# Substitutions in a minibinder against a PknH-like domain

The binder covers a patch of β-strands and surrounding loops on a PknH-like extracellular domain-containing protein from Intrasporangiaceae. The strands present aromatic, aliphatic and polar side chains, while the loops add exposed backbone and several charges.

Target sequence: MRRFTDLQFTNMGTVFGRRTAAAVLVVGVMTMTACGDEQSPGTGSGQAASESVSPSGSATDADLEARAKSRFLPEDAFPDPWRLSQPPQPGFGLTVCGVDIEPEDPRGSARRRFAQSAVGPFLSQYVQAHRDGLADQVVSQVAEALRSCTSFETKGESPTSPTTRFTIDKVAFADVPANAVVWRMTSQGERKVTQDIALVADGEFLVGFVSYGAGPPPDPAVITTAVNALPQGD

Starting minibinder, 79 residues: SYKKLVKIAVKLLDKARQGKLFEKDEDKLLDQIIKFKKKEKEAKKEAKSQEDYEEILEEFPEKNQKKELKKLAKKYLGI

Predicted structure:
Amino acid sequence: MRRFTDLQFTNMGTVFGRRTAAAVLVVGVMTMTACGDEQSPGTGSGQAASESVSPSGSATDADLEARAKSRFLPEDAFPDPWRLSQPPQPGFGLTVCGVDIEPEDPRGSARRRFAQSAVGPFLSQYVQAHRDGLADQVVSQVAEALRSCTSFETKGESPTSPTTRFTIDKVAFADVPANAVVWRMTSQGERKVTQDIALVADGEFLVGFVSYGAGPPPDPAVITTAVNALPQGD
Amino acid sequence: SYKKLVKIAVKLLDKARQGKLFEKDEDKLLDQIIKFKKKEKEAKKEAKSQEDYEEILEEFPEKNQKKELKKLAKKYLGI
Repeated sequence: MRRFTDLQFTNMGTVFGRRTAAAVLVVGVMTMTACGDEQSPGTGSGQAASESVSPSGSATDADLEARAKSRFLPEDAFPDPWRLSQPPQPGFGLTVCGVDIEPEDPRGSARRRFAQSAVGPFLSQYVQAHRDGLADQVVSQVAEALRSCTSFETKGESPTSPTTRFTIDKVAFADVPANAVVWRMTSQGERKVTQDIALVADGEFLVGFVSYGAGPPPDPAVITTAVNALPQGD
Repeated sequence: SYKKLVKIAVKLLDKARQGKLFEKDEDKLLDQIIKFKKKEKEAKKEAKSQEDYEEILEEFPEKNQKKELKKLAKKYLGI
């Protein structure tokens, strides 16, 4: 009965949005190539070809980006009408209860978003490669902070910007793996947004999920489905 | 068109969930996102084809919001 809606709206909105998101992804790749310490005598993928004699060349930023993408949820991770949407804007996180959940200077990164309809709800995925041990440290620090933290404030982008207060909502999330932490938080103020956030440590990769949308709180099953649908590690 | 609203809505929702300050014209559009979701649900129930669905949605946003939408489309989309 709702099949035409899945074809009509999500596909139409997704079509132009995905093409726009693909263009953003291409710009990011070009920027990395243009800036690269990864420049070698070769051209294009020539880093890998130039370094075929040196297997350690597989640890370039391009290799880390590819490995980050290999941790994307499969396109069919969610039932209809969920579809891939435009990649989310860079920067998924903020300081949560004193913990920076998106450390600076990742060695490789990738982003993907699913949407139930054109304006959400959404499930965004961020994958970042960090130096040894940092992903586990972030997950552990957030899990520890959440044992006592019930609210916190986010600083604005400028010294004169107002802060935004968040409250940590008590929600029981099912099936959370030991290498993950999952919580719900709601912004306080005029524009309340309730979001479910997960952080998963997978070796050097910090995987972040955000389940959110306008209006009602997200379905808590969305983020736990996402966490448990992660491809197995290397 | 509603397609421009969708692109702006996605950026505004990302901004809102991060707790970032909205500009005044952005606040007005966040309210329109909620109205659009209601319209979208109604269109899904009532439309008989993809063309009919799009036709129902093309009546959004309301006339008095078009100038603000064009301004924000330039700001966020460069169009």

All structures and binding effects described here come from a computer model's assessment of the interface, without experimental measurement. Each step is compared with the parent sequence, meaning the best design up to that point.

## Methionine in place of Lys3, tyrosine in place of Ala47

Binder Lys3 lies in helix 1 and Ala47 in a loop, and neither has a lasting contact with the target. Changing them to methionine and tyrosine is predicted to be tolerated, without gain, so the parent sequence stays. The binder shifts, but neither new side chain engages the target consistently, which probably explains the neutral result.

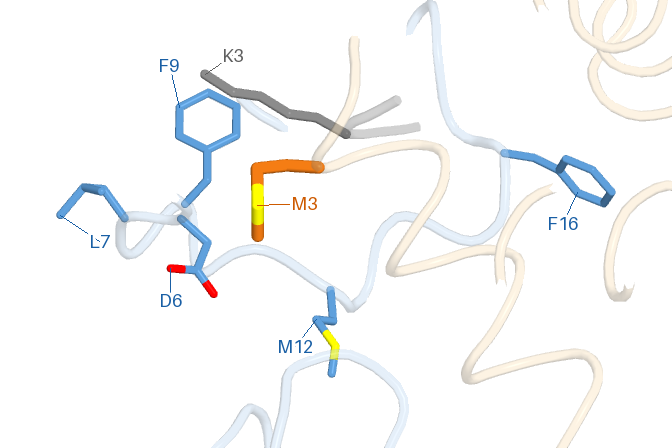
Methionine (orange) in place of Lys3 (gray), with target Asp6, Leu7, Phe9, Met12 and Phe16 in blue. Here and below, any dashes link polar atoms that lie close in one sampled model; the text counts only contacts that most of the models share.

## Glutamate in place of Lys37

This step reverses the charge of binder Lys37, which rests against target Val119 from helix 2. Predicted affinity increases, and Glu37 is carried forward. The glutamate still touches Val119, but the binder shifts, bringing its Arg17 against target Val193 and moving its Asp27 away from the like-charged target Glu190. The benefit may be indirect, although the same changes accompany the neutral first step and so do not explain it.

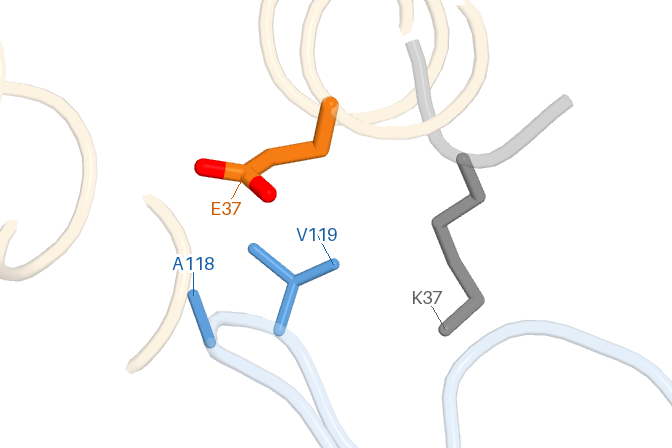
Glutamate in place of Lys37 near target Ala118 and Val119, with the old binder superimposed on the new pose.

## Leucine in place of Lys7, threonine in place of Ile33

Binder Lys7 in helix 1 only grazes target Gln86, as binder Ile33 in helix 2 does target Val119. With leucine and threonine at these positions, the design scores level with the parent sequence and is not kept. Both contacts stay marginal, suggesting that little depends on them here.

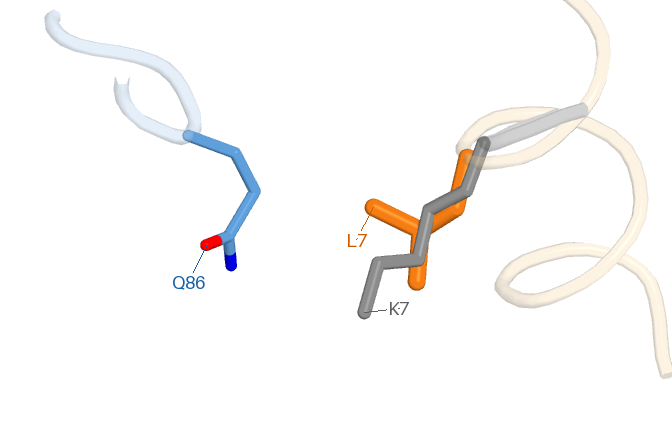
Leucine in place of Lys7, with target Gln86.

## Tyrosine in place of Gly19

Gly19, in the loop between the binder's first two helices, makes a backbone hydrogen bond to target Thr164. Tyrosine here is predicted to be advantageous and joins the parent sequence. Its ring lies against target Thr164, Phe166 and Ser187. The binder also settles differently, with its Leu13 reaching target Tyr212 and its Asp14 bonding to the backbone of target Gln89. Either the added packing or the new seating of helix 1 could account for the gain.

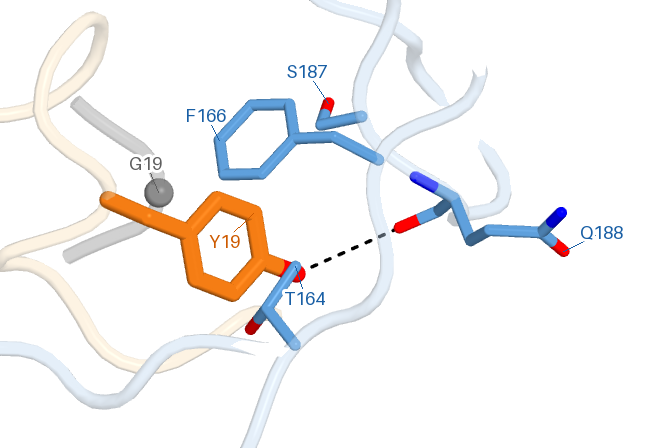
Tyrosine in place of Gly19, with target Thr164, Phe166, Ser187 and Gln188.

## Alanine in place of Val10, aspartate in place of Glu23

Both substitutions shorten a binder side chain. Val10 in helix 1 sits on target Phe122, and Glu23 in helix 2 hydrogen-bonds to the backbone of target Glu190. The pair underperforms in silico and is dropped. Ala10 still meets Phe122, with less nonpolar surface to offer, while Asp23 has no stable partner. Lost reach at either position may be responsible.

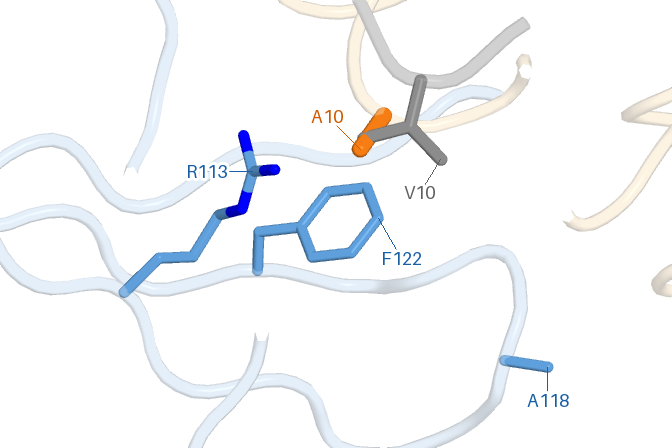
Alanine in place of Val10, with target Arg113, Ala118 and Phe122.

## Asparagine in place of Tyr19

A small amide replaces the ring of binder Tyr19, which lies against target Thr164, Phe166 and Ser187. Predicted affinity is much lower, so tyrosine stays. Asn19 hydrogen-bonds to Thr164 and still touches Phe166, but helix 1 gives up two contacts gained with tyrosine: Leu13 with target Tyr212, and Asp14 with the backbone of target Gln89. The way this residue seats the binder may matter more than its size.

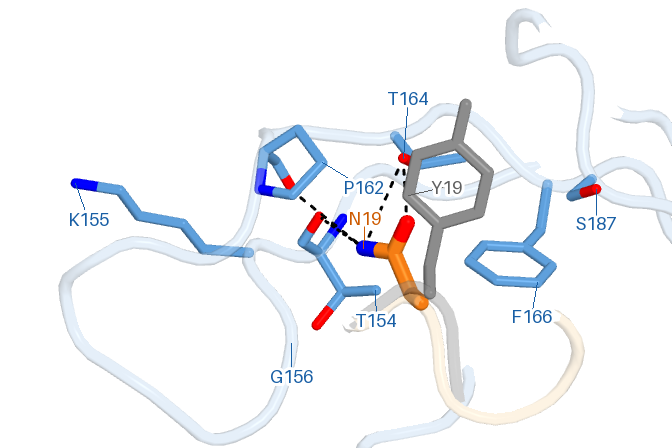
Asparagine in place of Tyr19, with target residues including Thr154, Thr164, Phe166 and Ser187.

## Leucine in place of Asp14

Binder Asp14 in helix 1 forms a salt bridge with target Arg113 and hydrogen bonds with target Tyr212 and the Gln89 backbone. Leucine is predicted to be severely damaging and is rejected. The model can no longer place the binder reliably, so no new contacts can be described. A hydrocarbon side chain cannot make any of those polar bonds, which suggests that the carboxylate anchors the interface.

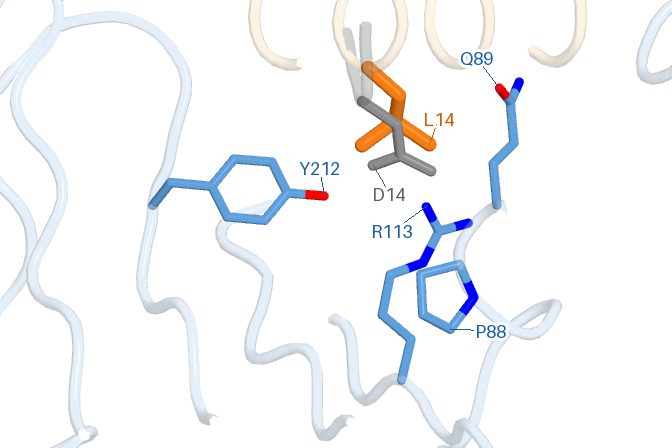
Leucine in place of Asp14, with target Pro88, Gln89, Arg113 and Tyr212.

## Asparagine in place of Lys20

This substitution removes the charge of binder Lys20, a loop residue salt-bridged to target Glu157. The variant scores below the parent sequence and is set aside. Asn20 hydrogen-bonds to target Thr164 instead, while binder Tyr19 loses its contact with that threonine and binder Arg17 loses its backbone bond to target Gln195. The new bonds apparently do not repay the lost charge pair and the disturbance nearby.

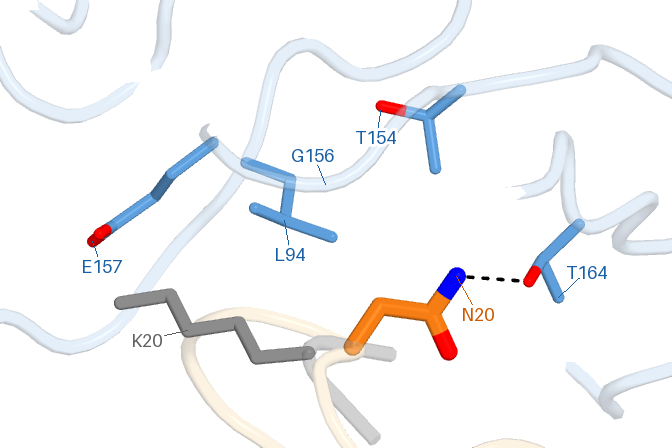
Asparagine in place of Lys20, with target Leu94, Thr154, Gly156, Glu157 and Thr164.

## Tryptophan in place of Leu13, tyrosine in place of Lys20

Aromatic residues replace binder Leu13, which contacts target Phe122, Tyr212 and Gly213 from helix 1, and binder Lys20, the partner of target Glu157. Predicted affinity decreases, and neither is kept. Trp13 adds target Ala214 to its contacts, and Tyr20 lies on target Pro162, Thr164 and Phe166. However, the salt bridge disappears, along with some hydrogen bonds from binder Asp14 and Arg17. The extra bulk may push these polar groups out of position, though the two substitutions cannot be judged separately.

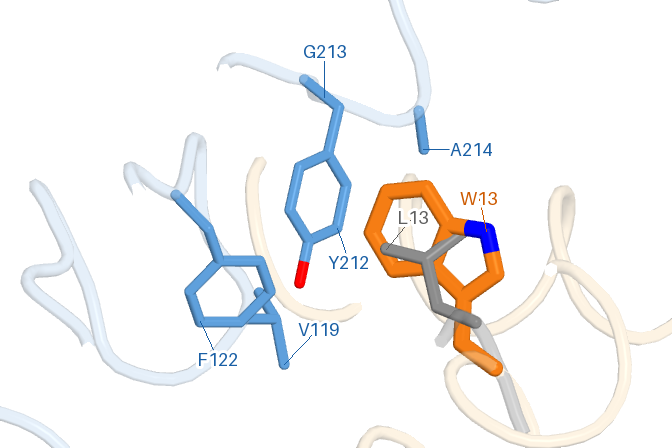
Tryptophan in place of Leu13, with target Val119, Phe122, Tyr212, Gly213 and Ala214.

## Lysine in place of Glu26

Binder Glu26 in helix 2 makes only glancing contact with target Ser187, Arg191 and Val193. The lysine variant outperforms the parent sequence in silico and takes its place. Lys26 lies along Val193 and hydrogen-bonds to the backbone of Arg191, as binder Asp27 now does too. Lysine probably suits this site because its long aliphatic stem can cover the valine while its amine donates to a backbone carbonyl, which a carboxylate cannot do.

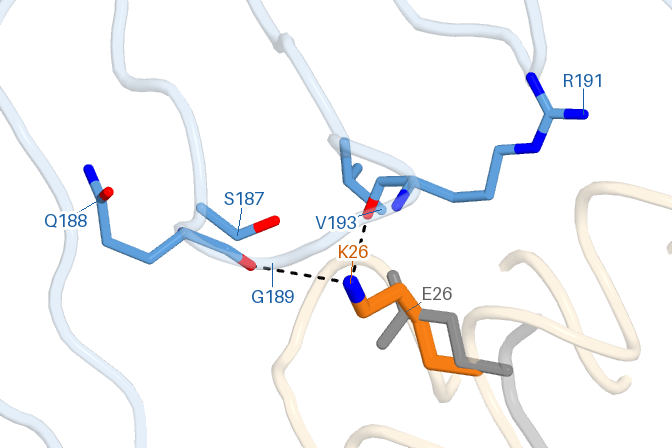
Lysine in place of Glu26, with target Ser187, Gln188, Gly189, Arg191 and Val193.

## Serine in place of Tyr19, glutamine in place of Glu37

In the parent sequence, binder Tyr19 now rests on target Thr164 and Phe166, and binder Glu37 on target Val119. Predicted affinity is higher with serine and glutamine, and both are carried forward. Ser19 hydrogen-bonds to target Thr154 and to the side chain and backbone of Thr164. Gln37 keeps its packing and bonds to the backbone of target Val119 and Ala214, while binder Ile34 reaches target Gly215. Well-placed hydrogen bonds plausibly outweigh the lost ring, but neither substitution can be credited alone.

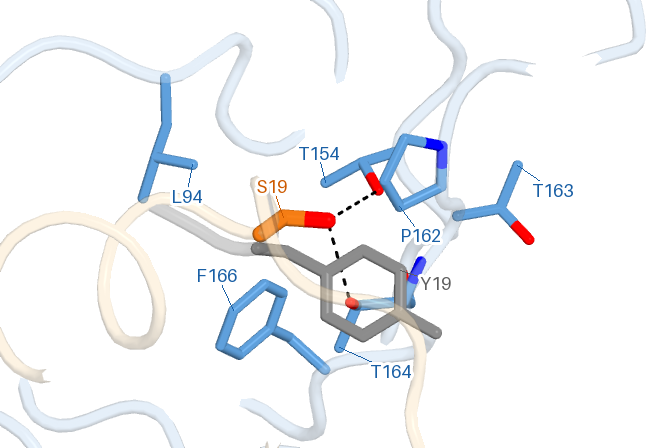
Serine in place of Tyr19, with target residues including Thr154, Pro162, Thr164 and Phe166.

## Glutamine in place of Arg17, leucine in place of Glu23

Binder Arg17 in helix 1 lies against target Phe92, Gln195, Val210 and Tyr212, hydrogen-bonding to Gln195 and the Phe92 backbone. Binder Glu23 bonds to target Gln188 and touches target Gly189. The double substitution is predicted to be damaging and is not adopted. Gln17 retains only a backbone bond to Gln195 and contact with Tyr212, and Leu23 hardly meets the target. Both positions lose side-chain hydrogen bonds, so either may contribute.

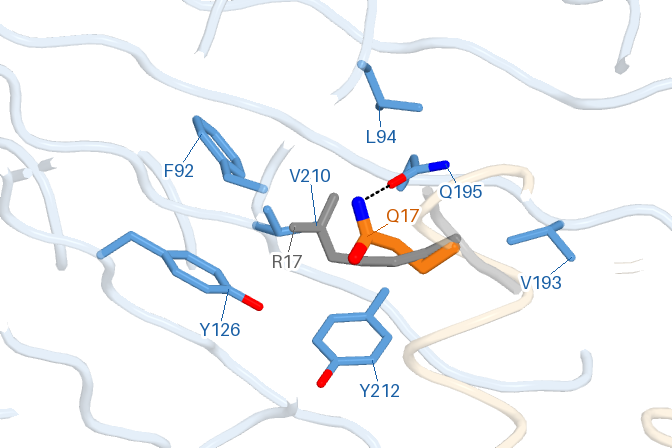
Glutamine in place of Arg17, with target residues including Phe92, Gln195, Val210 and Tyr212.

## Phenylalanine in place of Gln18

At the end of helix 1, binder Gln18 touches target Phe92 and hydrogen-bonds to the backbone of target Gly91 and Gly93. With phenylalanine, the design scores far below the parent sequence, so glutamine remains. The ring contacts target Phe92 and Leu94 but cannot form either bond, and binder Ser19 loses its bond to target Thr154. This glycine-rich loop seems to need a polar partner for its backbone more than added hydrophobic cover.

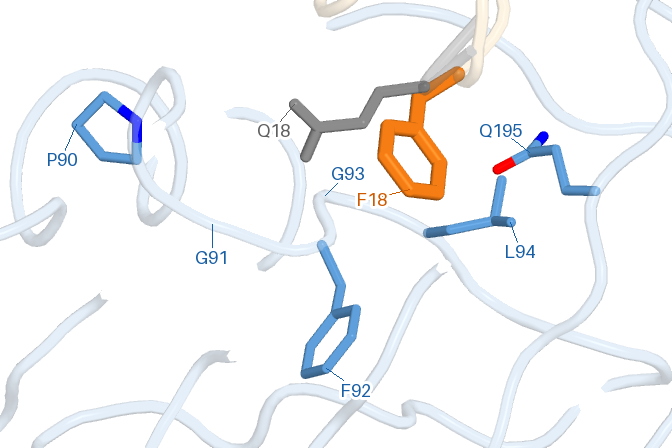
Phenylalanine in place of Gln18, with target Pro90 through Leu94 and Gln195.

## Histidine in place of Arg17, threonine in place of Gln18

This step shortens binder Arg17 and Gln18, which together hydrogen-bond to the target backbone from Gly91 to Gly93. Predicted affinity decreases sharply, and the parent sequence stands. His17 touches target Val193, Gln195 and Tyr212, and Thr18 touches target Phe92, but neither bonds to that loop. Binder Ser19, Lys26 and Gln37 also lose hydrogen bonds, though Lys26 finds target Ser187. The shorter side chains probably cannot reach the loop backbone.

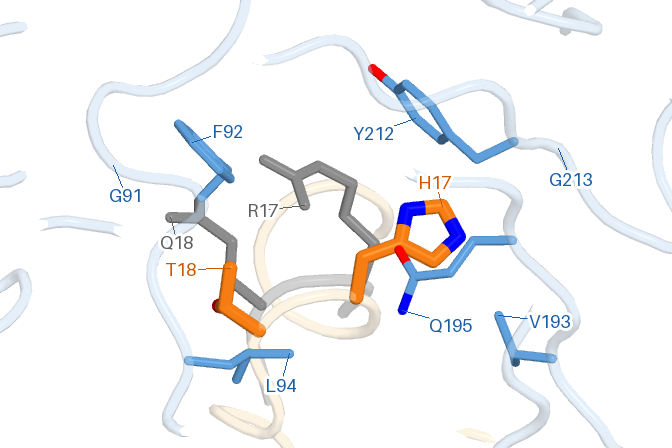
Histidine in place of Arg17 and threonine in place of Gln18, with target residues including Gly91, Phe92, Val193, Gln195 and Tyr212.

## Asparagine in place of Arg17

Here the only residue changed is binder Arg17, which spans from target Phe92 in the loop to Gln195, Val210 and Tyr212 on the strands. Asparagine underperforms in silico and is discarded. It still touches Gln195 and Tyr212, but makes no hydrogen bond to the target and no longer reaches Phe92 or Val210. Together with the glutamine and histidine variants, this suggests that the site favors arginine's length and hydrogen-bond donors.

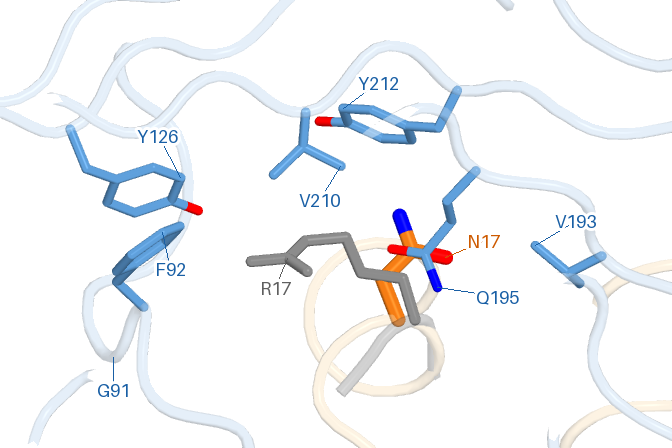
Asparagine in place of Arg17, with target residues including Phe92, Gln195, Val210 and Tyr212.

## The resulting design

The best design has serine in place of Gly19, lysine in place of Glu26 and glutamine in place of Lys37. Its predicted affinity is far higher than that of the starting design, and its interface is modelled with confidence.

Final sequence: SYKKLVKIAVKLLDKARQSKLFEKDKDKLLDQIIKFQKKEKEAKKEAKSQEDYEEILEEFPEKNQKKELKKLAKKYLGI

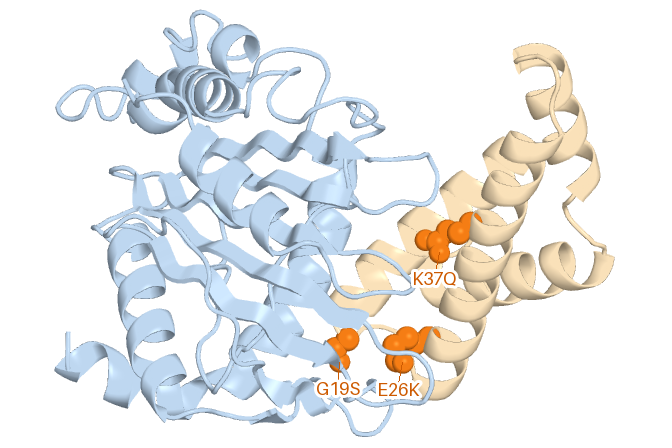
The final complex, with the target in pale blue, the binder in pale orange and the side chains that differ from the start as orange spheres.

## What this target wants from a binder

The predictions favor a polar core on binder helix 1: a carboxylate at position 14 for target Arg113, Tyr212 and Gln89, arginine at 17 to span target Phe92 and Gln195, and glutamine at 18 for the backbone of target Gly91 and Gly93. Beside them, medium-sized aliphatic residues at 10 and 13 cover target Phe122.

Around this core, the favored binder side chains hydrogen-bond to target loops: lysine at 26 to the Arg191 backbone and, tested only together, serine at 19 to Thr154 and Thr164 and glutamine at 37 to the Val119 and Ala214 backbone. Position 19 is selective, since tyrosine is favored over glycine and strongly over asparagine. The predictions also support keeping binder Lys20, although its salt bridge is not among the final contacts, and more tentatively Glu23.

The changes to avoid, by these predictions, are hydrophobic residues at 14 or 18 and shorter residues at 17. Shrinking position 10 or enlarging position 13 is also suspect, on the evidence of paired substitutions only. Added nonpolar contact is not expected to help when it costs the hydrogen bonds of helix 1.